# A nanobody against the PpiC domain of SurA, substitution by substitution

A loop glutamine stood out at this site on the PpiC domain of the chaperone SurA from Alcanivorax borkumensis, because both CDR1 and CDR3 of the starting nanobody (VHH) converged on it.

Target sequence: VTQYHVRHVLIKADALTSAEQAQQRAIRLHDEVAAGKRQFKETAAEFSDDPGSARNGGELGWVNKGEMVPEFEQVMLNTPVGELSPVFESQFGWHFLRVDD

Starting nanobody: EVQLVESGGGLVQPGGSLRLSCAASGFTVSSYDMGWFRQAPGQEREFVAWITSRGGTTYYSDSAKGRFTISRDNAKNTVYLQMNSLKPEDTGVYFCAKLNDGYGPRISYLSWGQGTQVTVSS

The predicted pose of the binder on its target:
């Protein structure tokens, strides 16, 4: 299969949030989703800094190999369908993802 | 102004080595993901190697794995591609690339250098 259906949450540093604070926020949200205390889609809608996907529960759609930056792609390829990835960093900030299909 | 200037290309025999350099100005190489792509005549540019801004993690195409090494020298603001065990199919123009700022994880906008020619022939 050459396409992946993926969602992610992105947390970025800004004028009010340091890079370290952004990382810690991503970790807290990740752990809450992993524990079932929050739903992935609601977490993305409320907290994700990716305006292209946040309102749709983090939806990036069907992704071909080569479409995403390599650090994102590596995590996507190594995350079993339905499982939550670890928190990881890219040039854009801190992410976690779930491969839906 | 962002500029990427590649150098180090040339003519080399199969099995030989070359080291490409990408001198950057207008930005700090350690702040951006950087990569190398190549293009043979009549072909699309293809991914060769990538180095992340955070952690310096490297990624390679299947054809480059085991033979090429991307690296970064922050003091010189320069990214390198060490190419070993070169083959005729490595022939092409090699471009340095910088991932521009954005929101998403998609590779949407890259800044490119002018390229440096690598020719591998006997």
């Amino acid at each position: 299969v050459t396409q992946y259906h993926v969602r992610h949450v992105l947390i970025k540093a800004d004028a009010l949030t340091s890079a370290e604070q952004a990382q810690q926020r991503a970790i807290r949200l990740h752990d809450e989703v992993a524990a079932g205390k929050r739903q992935f889609k609601e977490t993305a809608a409320e907290f994700s800094d990716d305006p292209g996907s946040a309102r749709n529960g983090g939806e990036l759609g069907w992704v071909n190999k080569g479409e995403m930056v390599p650090e994102f792609e590596q995590v996507m390829l190594n995350t079993p369908v339905g499982e939550l990835s670890p928190v990881f960093e890219s040039q854009f900030g801190w992410h976690f993802l779930r491969v839906d299909d | 102004e962002v500029q990427l200037v590649e150098s180090g290309g040339g003519l080399v025999q199969p099995g030989g080595s070359l080291r490409l350099s990408c001198a950057a100005s207008g930005f700090t190489v350690s702040s951006y993901d950087m990569g190398w792509f190549r293009q043979a005549p009549g072909q699309e540019r293809e991914f060769v190697a990538w180095i992340t801004s955070r952690g310096g993690t490297t990624y390679y195409s299947d054809s480059a794995k085991g033979r090429f090494t991307i690296s970064r020298d922050n003091a010189k603001n320069t990214v390198y591609l060490q190419m070993n065990s070169l083959k005729p199919e490595d022939t092409g123009v090699y471009f340095c690339a910088k991932l521009n700022d954005g929101y998403g994880p998609r590779i949407s906008y890259l800044s490119w250098g002018q390229g440096t020619q690598v020719t591998v022939s006997s």

That glutamine was the target's Gln91. The binder also covered the target's stretch from Glu67 to Gln74, which ran from a loop into a helix. Numbering is sequential along each chain and follows no antibody scheme.

All structures and effects described here came from computation, and none from experiment. Each trial was compared with the parent sequence, meaning the best design up to that point. Substituted residues always belong to the binder.

## CDR3 and the surface around the target's Val69

Trial 1 put glycine in place of Leu99 and asparagine in place of Arg106. Leu99 had rested against the target's Val69, Gln91 and Phe92, while Arg106 had formed a salt bridge with Glu67, touched Met68 and hydrogen-bonded to the Leu60 backbone. According to the prediction, the variant bound far worse than the parent sequence. It could not be placed reliably on the target. Losing either the hydrophobic side chain or the charge pair could have been responsible.

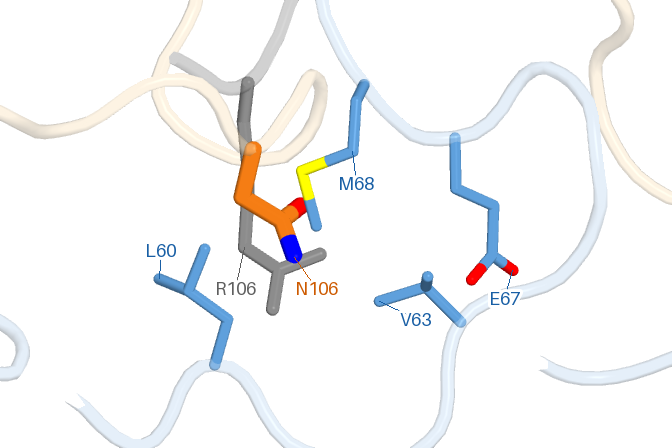
Asparagine in place of Arg106 near the target's Leu60, Glu67 and Met68, with the old side chain gray, the new one orange and target residues blue. The close-ups each come from a single predicted structure, whose polar contacts are dashed; a bond that most other predictions lack is treated as absent in the text.

Trial 2 put serine in place of Gly104 and leucine in place of Pro105. Gly104 had grazed the target's Asp50 and Phe92, and Pro105 had met His8, Met68 and Phe72, with a main-chain hydrogen bond to Val69. The change seemed to help predicted binding, and both substitutions entered the parent sequence. Leu105 kept that bond and settled against the target's Val69, Phe72, Ser90 and Phe92. The binder's Tyr103 also reached Phe92, although Leu99 lost its backbone hydrogen bond to Gln91. Leucine plausibly filled this hydrophobic patch better, but its effect was not separated from the serine's.

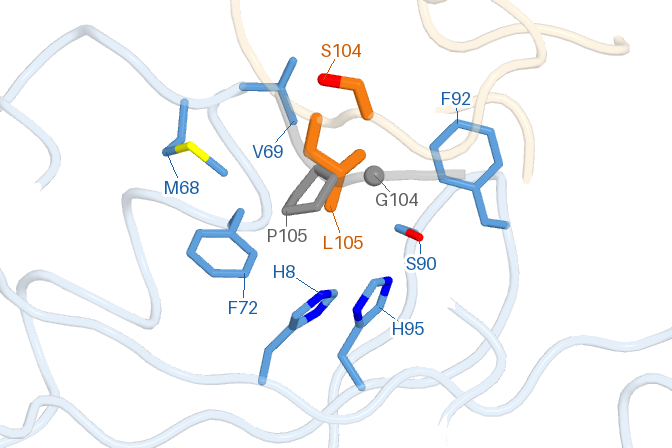
Leucine in place of Pro105 and serine in place of Gly104, with the target's Val69, Phe72, Ser90 and Phe92.

Trial 3 tried glutamine in place of Tyr32, which had leaned on the target's Gln91, and tyrosine in place of Ile107, which had lain along Glu67, Met68 and Val69. Taken together, the substitutions appeared to disfavor binding in the model. Gln32 hydrogen-bonded to the target's Gln91, and Tyr107 kept a main-chain bond to Glu67 while spreading onto Gly66 and Pro70. These added contacts did not explain the decline.

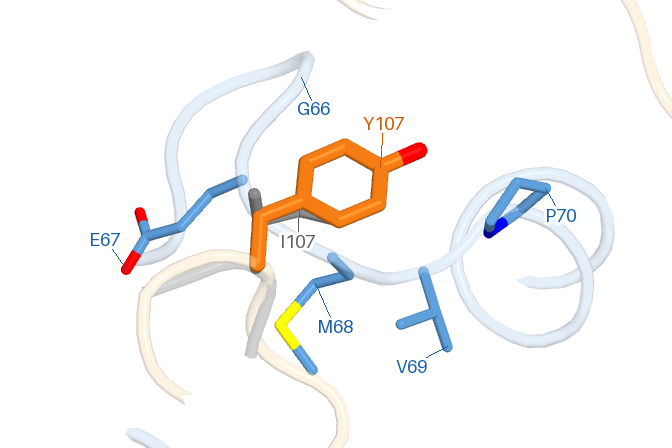
Tyrosine in place of Ile107, beside the target's stretch from Gly66 to Pro70.

Trial 4 placed glutamine in place of Asn100, which had made a backbone hydrogen bond with the target's Gln91, and tyrosine in place of Leu105 on the hydrophobic patch. With this pair, the prediction suggested, the binder might well bind less avidly. The backbone bonds at both positions survived. Tyr105 reached the target's His8, Leu60 and His95 but no longer packed against Val69 or Ser90, and the binder's Arg106 came off Met68. The larger, more polar ring may have fitted awkwardly, though Gln100 could also have contributed.

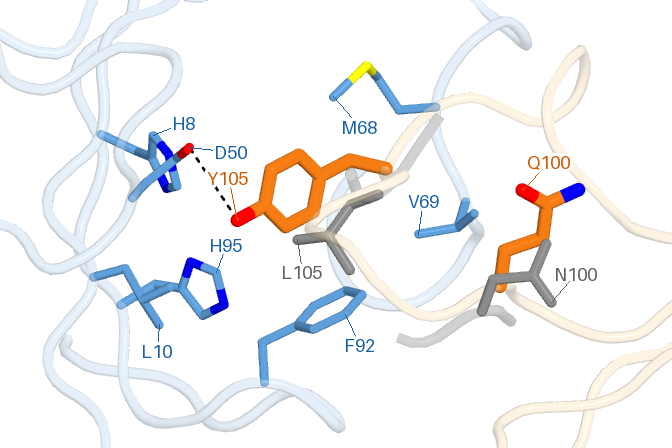
Tyrosine in place of Leu105 and glutamine in place of Asn100, with the target's His8, Val69, Phe92 and His95.

## Contacts along the target's Glu89 to Phe92 loop

Trial 5 tested glutamine in place of Arg54, which had formed a salt bridge with the target's Glu89 and a hydrogen bond to the Gln91 backbone. When glutamine was introduced, the modelled complex was weaker. Gln54 still touched Glu89 and made a backbone hydrogen bond with it, but the salt bridge and the bond to Gln91 were gone. A neutral amide apparently could not replace a positive charge beside this carboxylate.

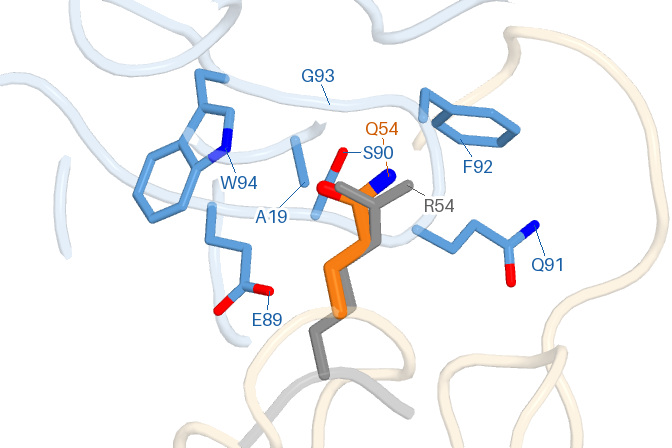
Glutamine in place of Arg54, near the target's Glu89, Ser90 and Gln91.

Trial 6 combined proline in place of Leu99, then touching the target's Gln91 and Phe92, with glycine in place of Ser104, which had only brushed Phe92. According to the prediction, this variant bound far worse than the parent sequence. No dependable arrangement of the complex emerged. Proline restricts the backbone and glycine loosens it, so the pair may have altered the shape of CDR3.

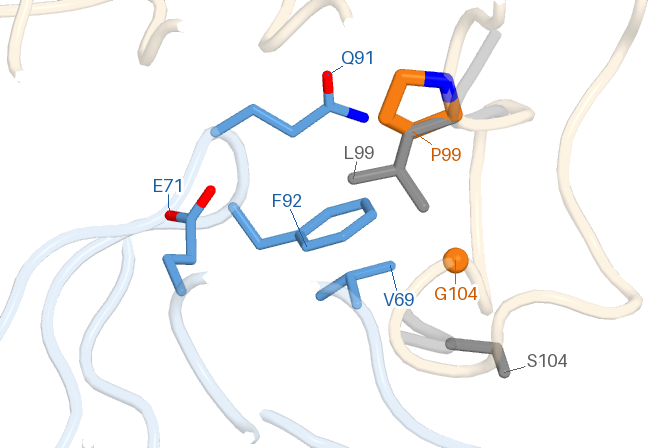
Proline in place of Leu99 and glycine in place of Ser104, with the target's Val69, Gln91 and Phe92.

Trial 7 put tyrosine in place of Arg54, the partner of the target's Glu89, and lysine in place of Leu105, which had sat among Val69, Phe72 and Phe92. The change seemed to hurt predicted binding badly, and the binder's position became uncertain. Likely costs were the lost charge pair and the burial of a charged amine among nonpolar side chains.

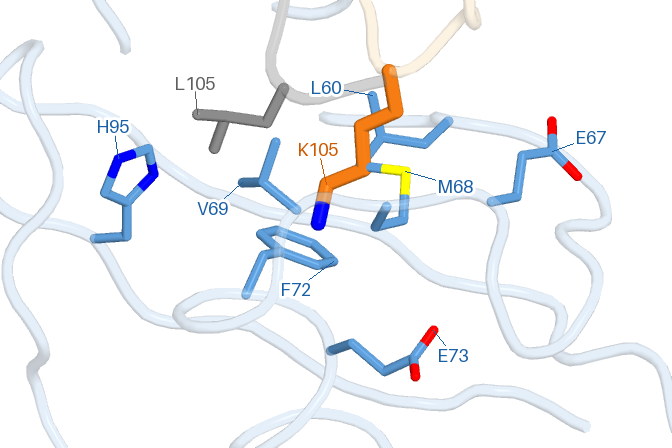
Lysine in place of Leu105, laid onto the earlier design's pose near the target's Met68, Val69 and Phe72.

Trial 8 introduced lysine in place of both Asp33 and Arg54. Asp33 had contacted the target's Gln91 while sitting close to the similarly charged Glu71, and Arg54 had paired with Glu89. Taken as a pair, the lysines appeared to disfavor modelled binding strongly. There was no trustworthy structure to explain why. Both offered a positive charge to a nearby glutamate, so charge matching alone was apparently insufficient.

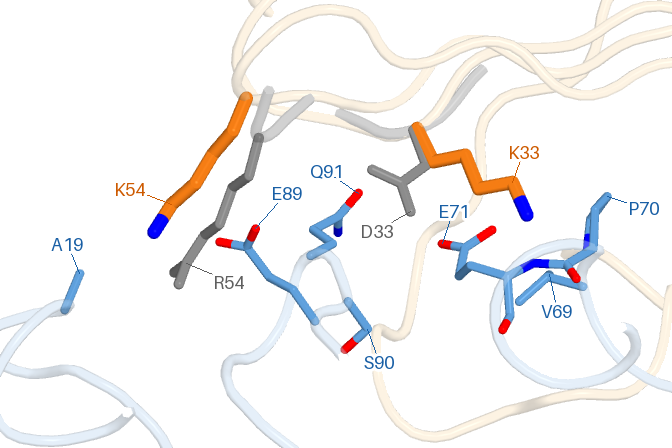
Lysines in place of Asp33 and Arg54, laid onto the earlier design's pose with the target's Glu71, Glu89 and Gln91.

## Around the target's Pro51, Glu67 and Pro70

Trial 9 used lysine in place of Tyr103 and tryptophan in place of Arg106. Tyr103 had covered the target's Leu10, Lys12, Pro51 and Phe92, and Arg106 had engaged Leu60, Glu67 and Met68. With these substitutions, the modelled binder might well hold the target less avidly. Lys103 merely skimmed Phe92, while Trp106 lay against Val63, Glu67 and Met68 without arginine's polar bonds. Those losses probably outweighed the contacts that the binder's Leu99 regained with Val69 and Gln91.

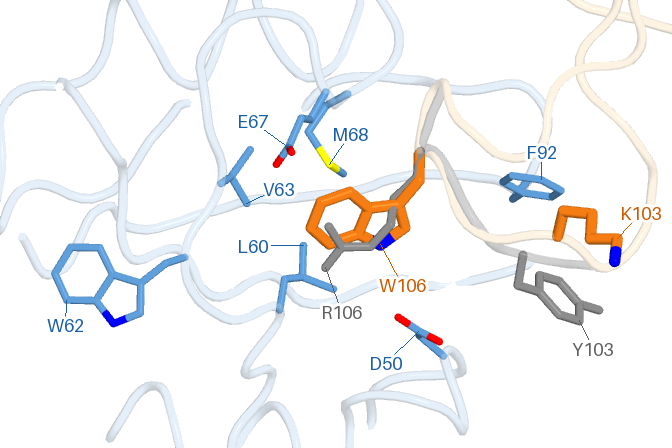
Tryptophan in place of Arg106 and lysine in place of Tyr103, with the target's Val63, Glu67, Met68 and Phe92.

Trial 10 put tyrosine in place of both Asp33 and Asn100, each of which had shared a backbone hydrogen bond with the target's Gln91. When the tyrosines were introduced, the predicted complex was far weaker. Its geometry was unresolved, so crowding around Gln91 by the bulky rings remained only a guess.

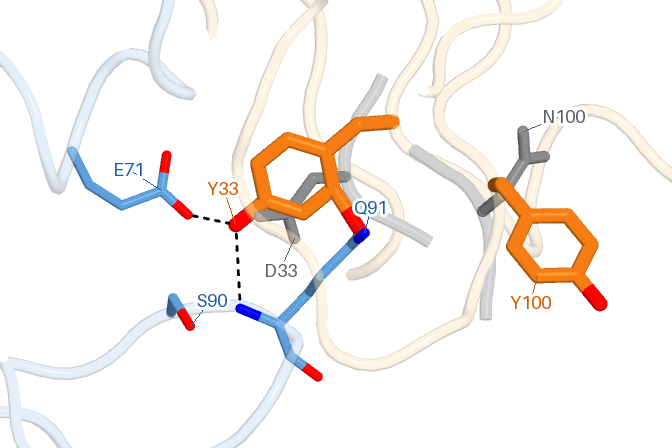
Tyrosines in place of Asp33 and Asn100, near the target's Glu71, Ser90 and Gln91.

Trial 11 tested proline in place of Trp50, which had pressed against the target's Val69 and Pro70 and hydrogen-bonded to Glu71. According to the prediction, the proline variant bound far worse than the parent sequence. It found no convincing position on the target. Proline lacks both the broad face and the hydrogen-bond donor of an indole, and it may also have distorted the binder's backbone.

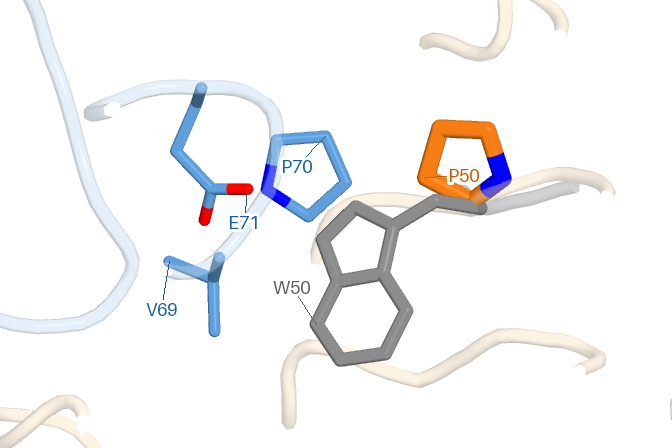
Proline in place of Trp50, laid onto the earlier design's pose beside the target's Val69, Pro70 and Glu71.

## Beside the target's Gln91, Glu67 and Glu71

Trial 12 brought histidine in place of Ser53, which had scarcely reached the target's Gln91, and asparagine in place of Tyr109, which had no consistent target contact. The change seemed to help computed binding, and both substitutions were carried forward. His53 rested against Gln91, while Asn109 just grazed Phe92. The binder's Leu99 and Gly102 gained backbone hydrogen bonds to the target's Gln91 and Lys12, respectively. Its Tyr103 traded Phe92 for Asp50, and its Arg54 lost packing against Glu89. Histidine may have filled a gap, but Asn109 could equally have helped by shifting CDR3.

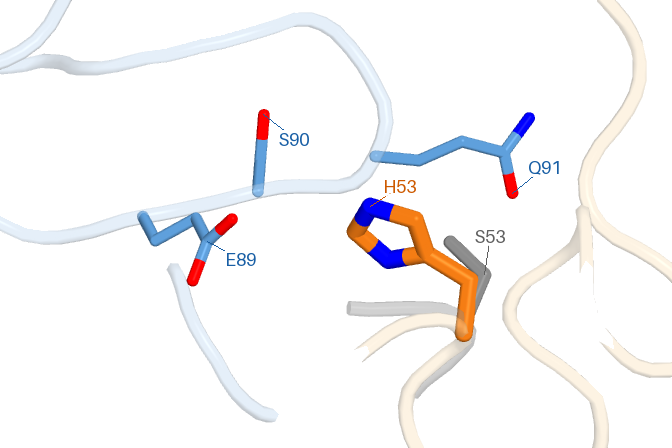
Histidine in place of Ser53, with the target's Glu89, Ser90 and Gln91.

Trial 13 tried valine in place of Ile107, which had touched the target's Glu67 and bonded to it main chain to main chain. Taken on its own, valine appeared to be binding-neutral in the prediction, so isoleucine stayed. Val107 preserved the bond and touched Glu67 and Met68. A slightly smaller branched side chain presumably supported the same backbone pairing.

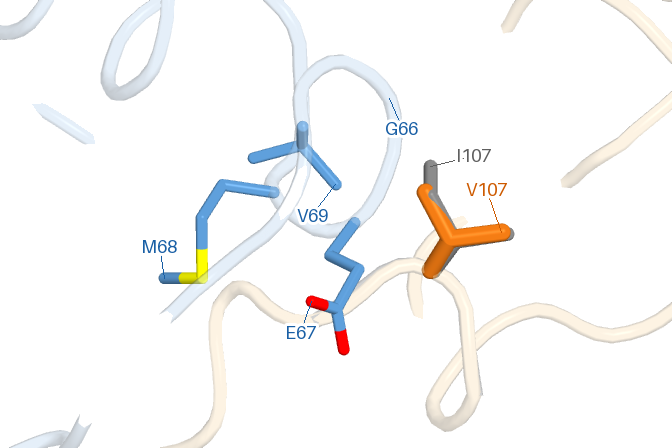
Valine in place of Ile107, alongside the target's Glu67, Met68 and Val69.

Trial 14 put serine in place of Asp33, which still lay against the target's Gln91 and near Glu71. With serine, the model suggested, the binder might well bind more avidly, and this variant became the parent sequence. Ser33 kept the backbone bond to Gln91 and hydrogen-bonded to Glu71, which the binder's Thr52 now touched too. The likely reason was that a small hydroxyl replaced repulsion between carboxylates with a favorable interaction.

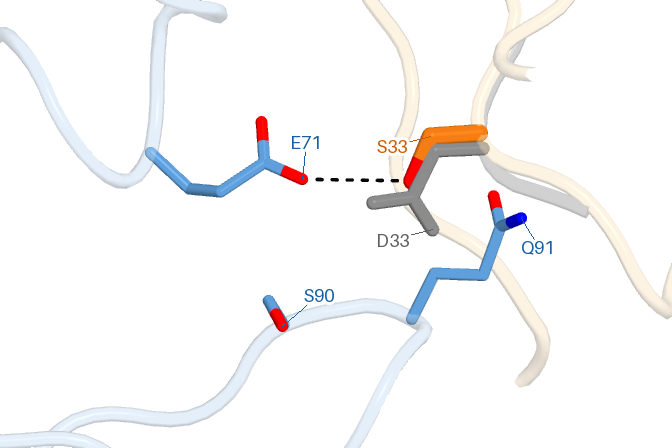
Serine in place of Asp33, with the target's Glu71, Ser90 and Gln91.

## The CDR3 tip and the target's helix

Trial 15 combined glycine in place of Leu99 with arginine in place of Tyr103. The leucine had contacted the target's Val69, Gln91 and Phe92, and the tyrosine had lain across Asp50, Pro51 and Gly52. When both were introduced, the computed complex was far weaker. Its contacts could not be assigned with confidence. The resemblance to trial 1 cast suspicion on Gly99, although neither trial isolated it.

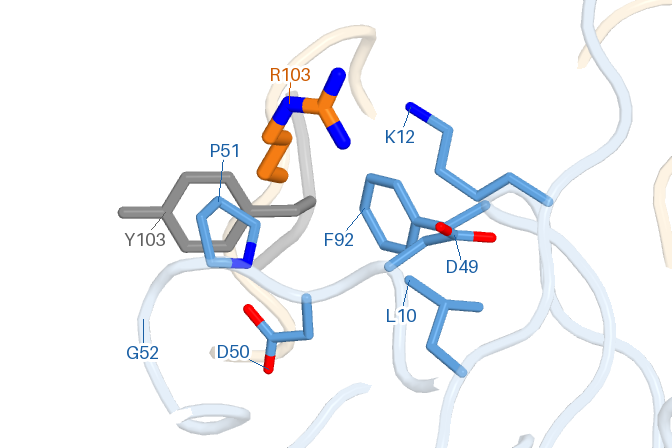
Arginine in place of Tyr103, near the target's Lys12, Asp50, Pro51 and Gly52.

Trial 16 tested isoleucine in place of Gly102, which had made a backbone hydrogen bond with the target's Lys12. According to the prediction, this variant bound far worse than the parent sequence. The bond disappeared and Ile102 hardly reached Phe92. New contacts from the binder's His53 to Glu89, and from its Tyr103 to Lys12 and Phe92, did not compensate. The loop may have needed a conformation that is easy for glycine and strained for a branched residue.

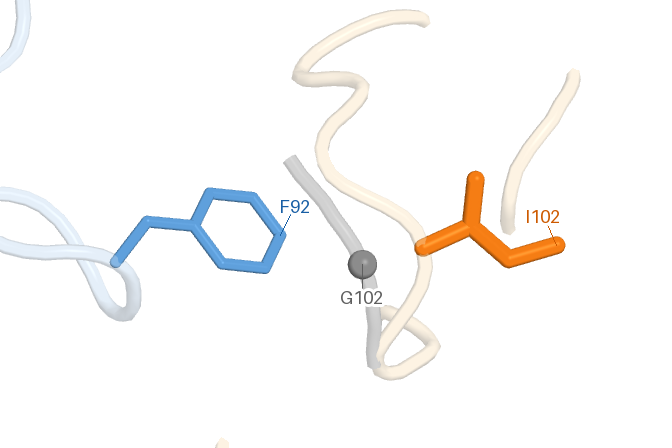
Isoleucine in place of Gly102, with the target's Phe92.

Trial 17 put proline in place of Leu99 and phenylalanine in place of Tyr103, whose contacts were as described in trial 15. The change seemed to hurt modelled binding severely. Pro99 touched only the target's Gln91, without the hydrogen bond, and Phe103 lay against Leu10, Lys12 and Pro51. CDR2 contacts shifted too, with the binder's Trp50 leaving Val69 and Tyr59 leaving Pro70. The loss of leucine's packing was a plausible cause, though the missing tyrosine hydroxyl could have mattered.

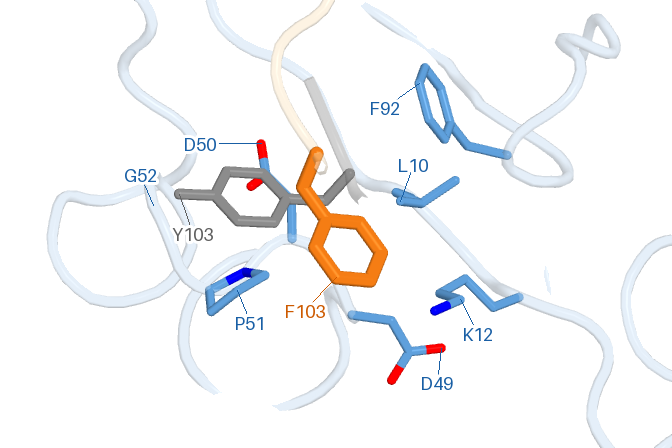
Phenylalanine in place of Tyr103, near the target's Leu10, Lys12 and Pro51.

Trial 18 paired threonine in place of Ser33, the hydrogen-bond partner of the target's Glu71, with arginine in place of Tyr59, which had spanned Pro70, Glu71 and Gln74 on the helix. Taken together, they appeared to disfavor predicted binding strongly. Thr33 kept the backbone bond to Gln91 but lost the bond to Glu71. Arg59 touched and hydrogen-bonded to Gln74 alone, and the binder's His53 came away from Ser90. Both substitutions may have loosened the hold on the helix.

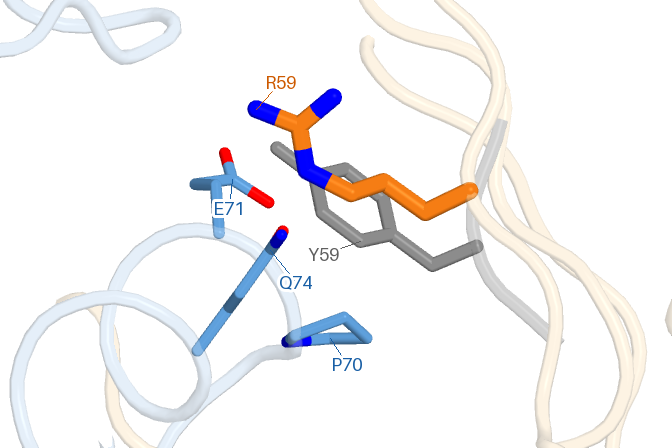
Arginine in place of Tyr59, with the target's Pro70, Glu71 and Gln74.

## The interface as a whole

The best design came from trial 14 and carried Ser33, His53, Ser104, Leu105 and Asn109. It was predicted to bind far better than the starting nanobody, with moderate confidence in the modelled interface.

Final sequence: EVQLVESGGGLVQPGGSLRLSCAASGFTVSSYSMGWFRQAPGQEREFVAWITHRGGTTYYSDSAKGRFTISRDNAKNTVYLQMNSLKPEDTGVYFCAKLNDGYSLRISNLSWGQGTQVTVSS

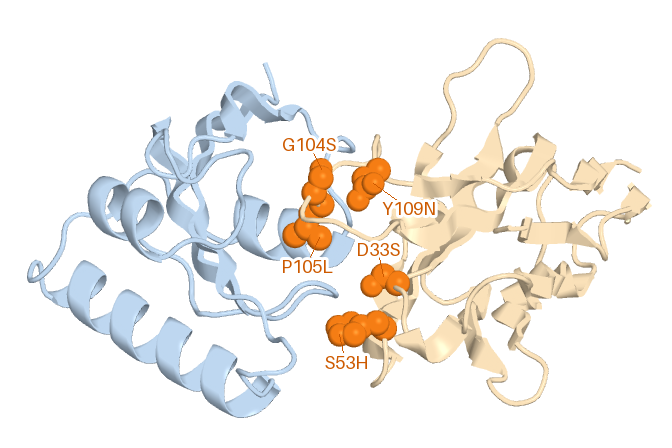
The whole final complex, with the target pale blue, the binder pale orange and side chains that differ from the start shown as orange spheres.

The predictions favored aliphatic side chains on the target's Val69, Phe72 and Phe92 patch, supplied by the binder's Leu99 and Leu105. Backbone hydrogen bonds tied CDR3 to the target's Lys12, Glu67, Val69 and Gln91, with glycine preferred at binder position 102 and either isoleucine or valine accepted at 107. Around this center, the favored binder had a small hydroxyl at 33 facing Glu71, histidine at 53 against the Gln91 loop, and arginines at 54 and 106 for Glu89 and Glu67. Its aromatic Trp50 and Tyr59 covered the target's Pro70, and its Tyr103 covered Pro51.

The clearest things to avoid in the binder, judging from single substitutions, were aspartate at 33, proline at 50, glutamine at 54 and isoleucine at 102. The predictions also went against glycine or proline at 99, lysine or tyrosine at 105, and large side chains at 33, although these were only ever tried alongside another substitution.